The surface to picture is an exposed strand edge on a P-II family nitrogen regulator from Gammaproteobacteria. Hydrophobic side chains line it, and nearby lie a few charged residues and a tyrosine-rich stretch of loop and helix. An 86-residue minibinder was modelled against this surface. Every structure and binding change here came from a computer's assessment of predicted interfaces, and none was measured.

The target: MNTNFCKVTAIFSSLDLKKVEEALIEAGFSAMTVSRTHGRGRYKNYYAKDTMADSVRVEVFVKAEQADNVVNTIARTVHKGLDSDGIIAVLPVEDLLHIRDFKEAE

The starting binder: GAPWRLYFGNGVRATAIITRTEEFIDSDGERRYRVNAKISMNSDDPKDLRDVPRTVPDLVEHNYPPYEVVDSSSEGYDLTMILKRR

Here is the predicted structure of the unmutated complex.
């Protein structure tokens, strides 16, 4: 069994947030972090329009084998075929620990 | 290491792999990190070749505090970033 984890991070229009949240929950990915993105002069997203005030960021930690499911769930929900649809990035996670499960190594 | 996978709304898919990281002291005496990455993508459109590498510095700054990208440049599929740690 593969226990490696990835972080899926997606930036897209705030207008699609509710739909994306609902789709992720229905697909079994209810643990997500959501934040608003605000423009800072140097922080750019060339494929999601230049203004960050209209965008949200959704992040989900998942096992590597589930990353494509998360990507497809988000993409199908927001896809219109435009640069402004946003971006999804899948980043490797070296280690993931839930603090409540911490156990000291012997 | 493991590649970063990038999915863009216009259908472009890319990977970014960090190929080298080097610590150095710049001319001002400040500690810096030079990070080289190799980009691959399913597009040969000049716009994508210009814009896809530019998303990587933004991802670094968001996903790896306390690092800041103080400079970046790309040539073809090769990206170089200069980072500092706050």

At the outset, the binder's first strand paired with the backbone of target G86, I88 and V90, while its helix reached target Y46, Y47 and the charged residues. Each variant was built on the best design so far, which I'll call the reference, and compared with it.

## Variant 1: D51 and Y77

With D51->S and Y77->R applied, predicted binding was greatly reduced. On the binder's helix, D51 had rested against target Y46 and Y47, whereas binder loop residue Y77 had no consistent partner. Serine may have covered the target's rings less well, but the variant could not be placed reliably, and either swap could be responsible.

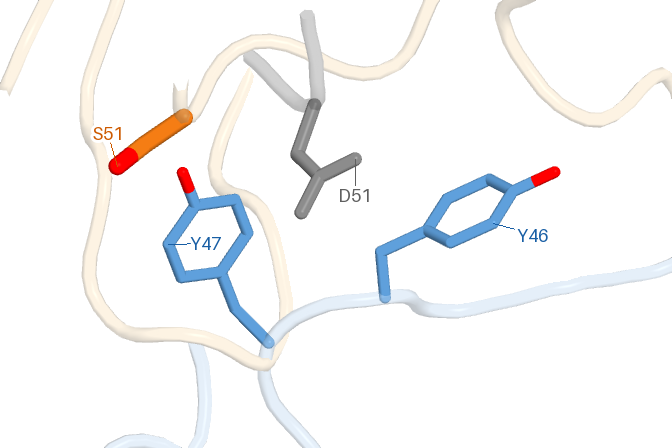
D51->S near target Y46 and Y47, overlaid on the earlier pose, with the old side chain gray, the new one orange and target residues blue. Throughout, dashed lines are the polar contacts of just the one model drawn; some don't hold up in repeat predictions, and the text doesn't count them.

## Variant 2: R5 and Y7

Let's talk about R5->A and Y7->L. Together they hurt predicted binding. In the binder's pairing strand, R5 had formed a salt bridge with target D68, and Y7 had lain against target V71 and I88. No trustworthy arrangement emerged. Both replacements can still make backbone hydrogen bonds, so the missing charge or ring seems the likelier cause.

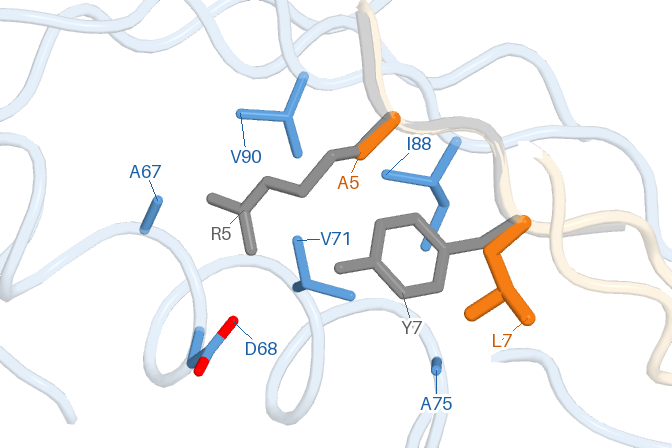
R5->A and Y7->L with target D68, V71, I88 and V90.

## Variant 3: D58 and V69

Should D58->Q and V69->W be made, the prediction ran, recognition of the target would deteriorate sharply. Binder helix residue D58 had only grazed target Y43 and N45, while V69, on the binder's fourth strand, had a backbone hydrogen bond to target R42. Tryptophan might have crowded that approach, though no dependable geometry was available to check.

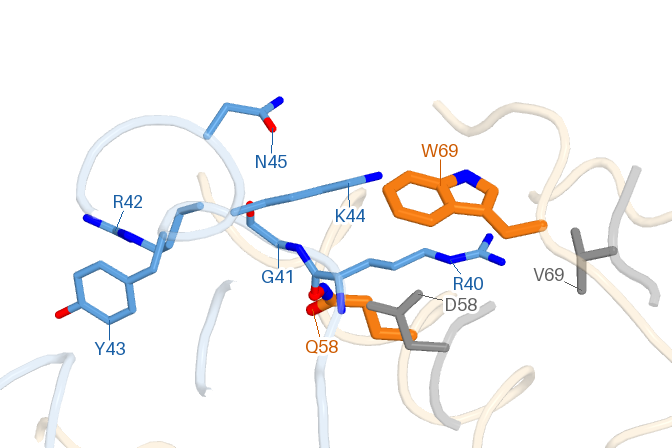
D58->Q and V69->W beside target R42, Y43 and N45.

## Variant 4: R54 and E61

With R54->N and E61->D applied, modelled binding was roughly maintained. Both swaps shortened side chains on the binder's helix. Position 54 went from leaning on target Y46 to brushing target K44, and position 61 traded a salt bridge with target R42 for a faint touch on target Y43. Apparently neither original contact was essential. The starting design remained the reference.

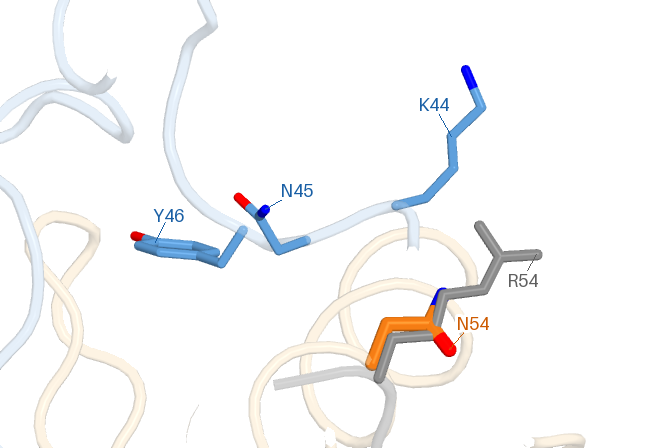
R54->N near target K44, N45 and Y46.

## Variant 5: N10 and V69

Let's turn to N10->D and V69->I. They weakened computed binding and left the binder's placement uncertain. Binder loop residue N10 had touched target Y47 and hydrogen-bonded to target D83, which an aspartate could repel. Isoleucine might also have disturbed the backbone bond from binder position 69 to target R42.

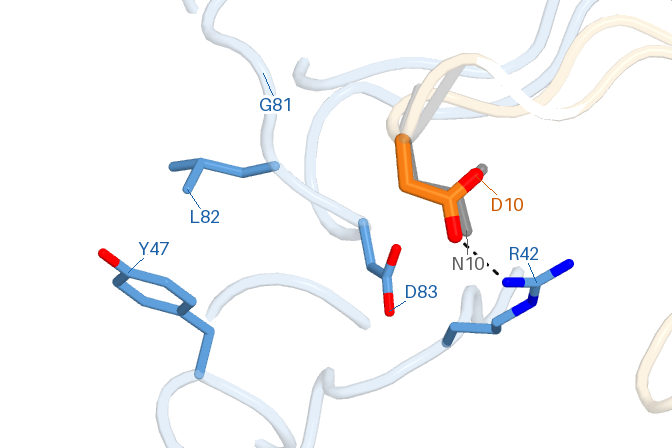
N10->D with target Y47 and D83.

## Variant 6: G1 and D58

Were G1->S and D58->E made, recognition was expected to improve. Binder position 1 had no lasting contact either way. On the helix, the longer glutamate still skimmed target Y43 and N45, and now I11 too. Elsewhere, binder V70 gained a backbone hydrogen bond to target R42, and binder S72 settled against target Y43, suggesting an indirect benefit. Both swaps entered the reference.

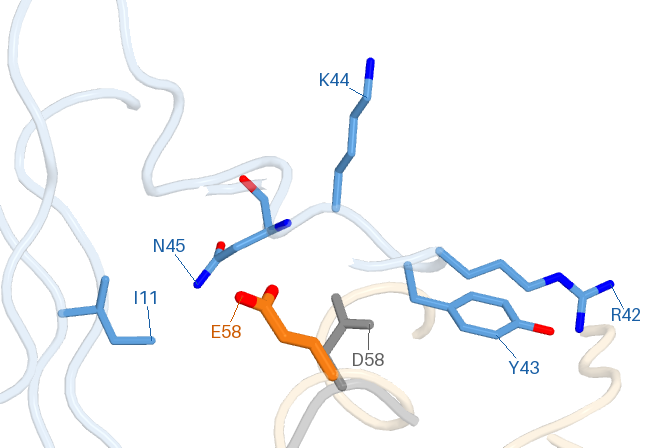
D58->E near target I11, Y43 and N45.

## Variant 7: R54

With R54->Y applied, predicted binding was reduced. This helix position switched from target Y46 to Y43. Although binder H62 gained packing against target E59, binder F8 and N10 left target Y47, and binder K47 lost its salt bridge to target D83. Since asparagine had been tolerated here in variant 4, rearrangement around the ring is a better guess than loss of the arginine.

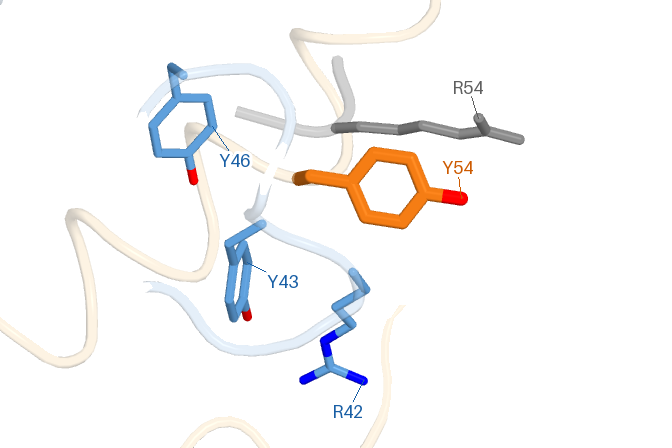
R54->Y with target R42, Y43 and Y46.

## Variant 8: N63 and V69

Let's consider N63->D and V69->M. They hurt modelled binding. Binder helix position 63 stayed against target L91, and its hydrogen bond to target K7 became a salt bridge. However, the new charge sat close to target E59, and repulsion may have outweighed that gain. Binder position 69 exchanged packing on target Y43 for a backbone bond to target R42, and that tyrosine now met binder E58 instead of S72.

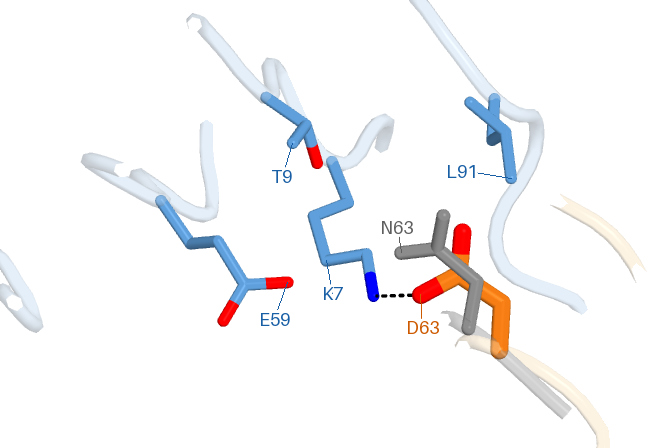
N63->D among target K7, E59 and L91.

## Variant 9: E61

Should E61->I be made, the calculation said, recognition would deteriorate severely. In this reference, binder E61 made only glancing contact with target Y43, and the variant found no convincing fit, so the contacts don't explain the drop. Given the earlier tolerance of aspartate, this helix position may prefer an acidic or polar side chain to a branched, greasy one.

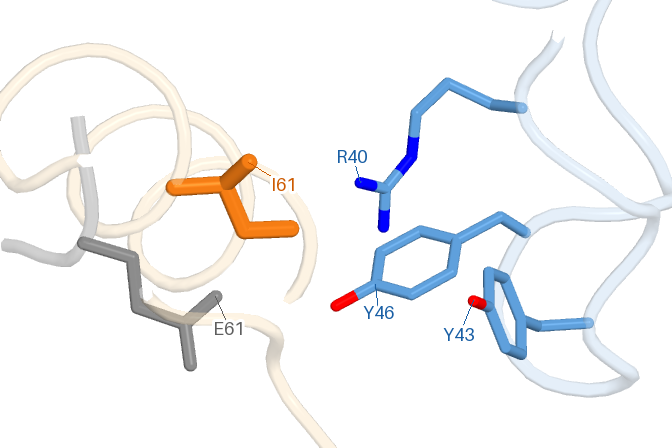
E61->I near target R40, Y43 and Y46.

## Variant 10: P57 and H62

With P57->F and H62->D applied to the binder's helix, predicted binding was enhanced. Binder H62 had hydrogen-bonded to target R57, whereas the aspartate formed salt bridges with target R40 and R57. Binder P57 had rested on target Y43, but the phenylalanine found no regular partner, and binder V52, R54 and V69 also lost packing on the target's tyrosines. Charge pairing plausibly outweighed those losses. Both swaps were carried forward.

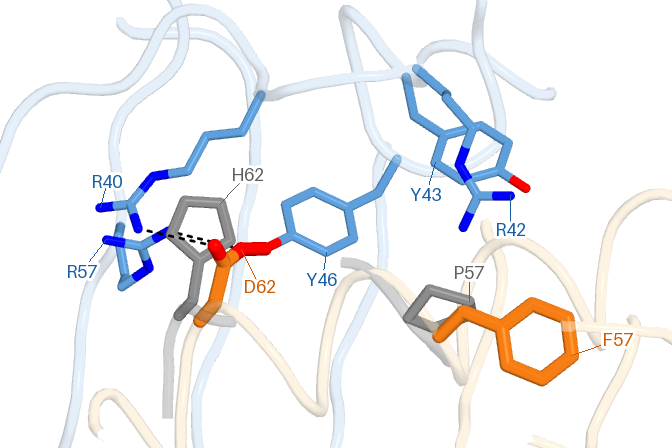
P57->F and H62->D with target R40, Y43 and R57.

## Variant 11: D62 and Y67

Let's talk about D62->H and Y67->F. They impaired predicted binding. The restored histidine lay against target R57 and hydrogen-bonded to it and to target E59, but the salt bridges were gone. Position 67, on the binder's fourth strand, had no persistent contact before or after. That supports a role for the aspartate without isolating it.

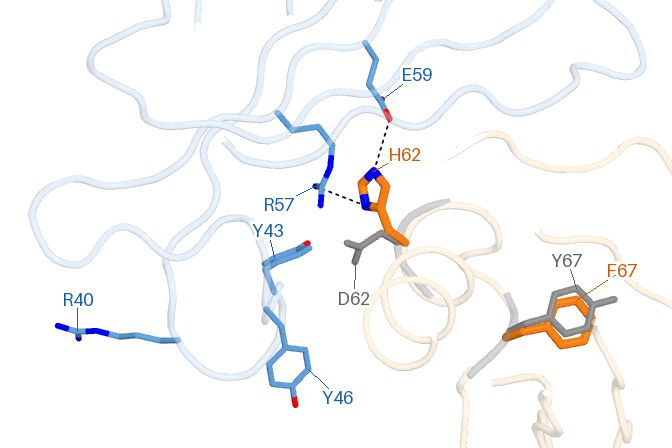
D62->H and Y67->F with target R40, R57 and E59.

## Variant 12: W4 and V52

Were W4->F and V52->F made, recognition was predicted to fall steeply. In the binder's first strand, W4 had covered target L91 and P92, which a smaller ring might do less well. Binder V52 no longer held a steady contact, though extra bulk could have displaced its helix. Without a credible bound structure, both ideas remained guesses.

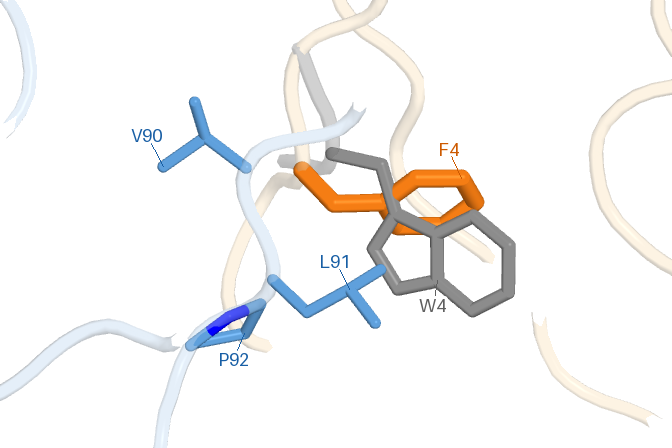
W4->F beside target V90, L91 and P92.

## Variant 13: E58 and N63

With E58->M and N63->M applied, computed binding was reduced. On the binder's helix, position 58 shifted from target Y43 to K44. Position 63 kept touching target L91 but lost its hydrogen bond to target K7. Alongside variant 8, this suggests that a neutral, polar group suits position 63, although each variant included another swap.

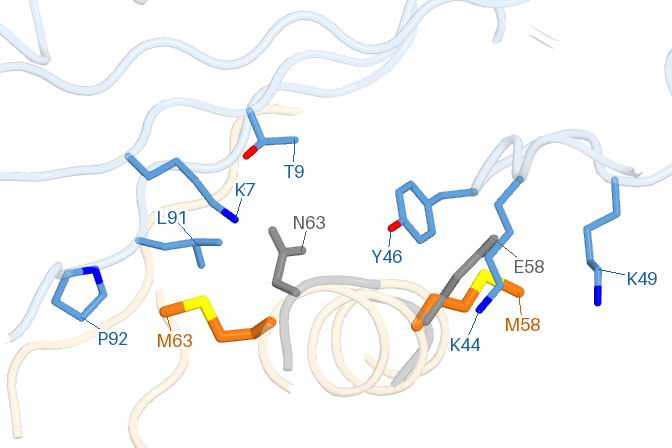
E58->M and N63->M with target K7, K44 and L91.

## Variant 14: R54 and V69

Let's take R54->L and V69->E. They hurt predicted binding badly, and the docking became unreliable. By now binder R54, on the helix, merely brushed target Y43, and binder V69, on the fourth strand, had no stable partner. Such sparse contacts leave the result unexplained.

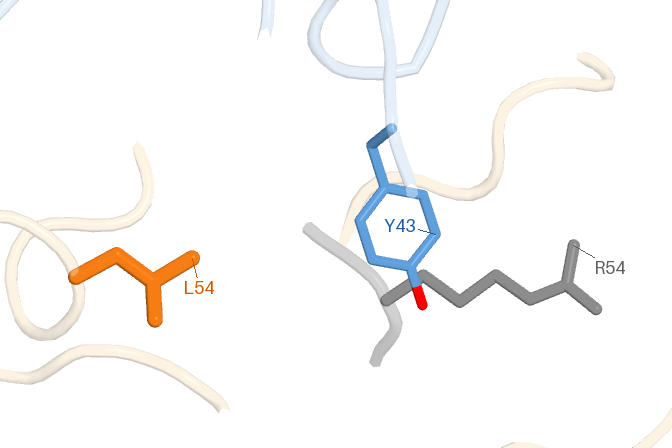
R54->L near target Y43, overlaid on the earlier pose.

## Variant 15: G9

Should G9->L be made, the model indicated, recognition would improve greatly. In the loop just past the binder's pairing strand, glycine had offered only a backbone hydrogen bond to target G86. Leucine kept that bond and nestled against target V78, D85, G86 and I88, probably burying hydrophobic surface that glycine left open. Binder L6 also gained contact with target I87, and binder T21 and Y33 with target L97, although binder K47 lost its salt bridge to target D83. This variant became the reference.

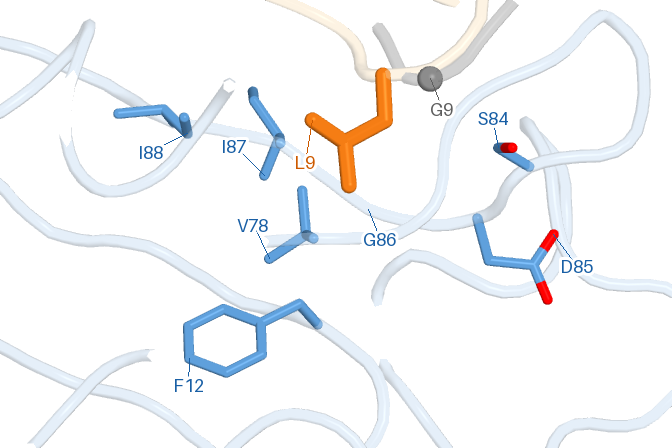
G9->L among target V78, D85, G86 and I88.

## Variant 16: N10 and Y33

With N10->Q and Y33->I applied, modelled binding was reduced. Binder loop position 10 touched the target only lightly either way. On the binder's third strand, Y33 had pressed against target L97, a contact isoleucine failed to keep. Binder L6 and T21 lost their new packing, and binder Y64 its hydrogen bond to the backbone of target P92. The ring's removal looks the likelier cause, but it was not tested alone.

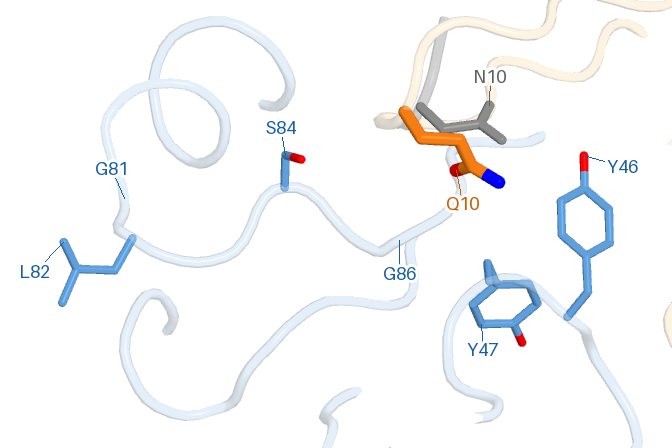
N10->Q near target Y46, Y47, S84 and G86.

## The resulting design

The best overall was variant 15, predicted to bind far better than the start. It carried G1->S, G9->L, P57->F, D58->E and H62->D.

Its sequence: SAPWRLYFLNGVRATAIITRTEEFIDSDGERRYRVNAKISMNSDDPKDLRDVPRTVFELVEDNYPPYEVVDSSSEGYDLTMILKRR

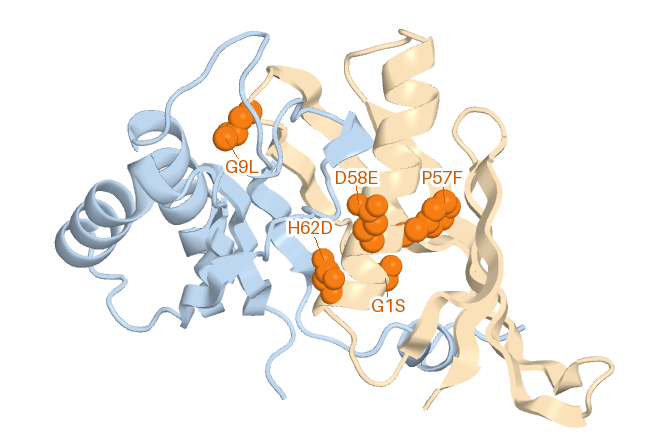
The final complex, with the target pale blue, the binder pale orange and side chains that differ from the start as orange spheres.

So what does this target want? The predictions favored backbone pairing from binder positions 5, 7 and 9 to target V90, I88 and G86. Around it sat large hydrophobic side chains, binder W4, L6, Y7 and F8, with binder R5 meeting target D68. The clearest single gain came from leucine at binder position 9, reaching target V78 and I88.

On the binder's helix, with less certainty, they favored an acid at 62 facing target R57 and a neighboring arginine, a neutral hydrogen-bonding group at 63 facing target K7, and a retained acid at 61. In the best design, binder Y33, Y64 and Y67 also covered target L96 and L97.

The predictions argued against tyrosine at binder position 54 and isoleucine at 61. From paired swaps only, they also discouraged shrinking binder W4, R5, Y7, Y33 or D51, replacing binder V69, and placing a negative charge beside target E59 or D83.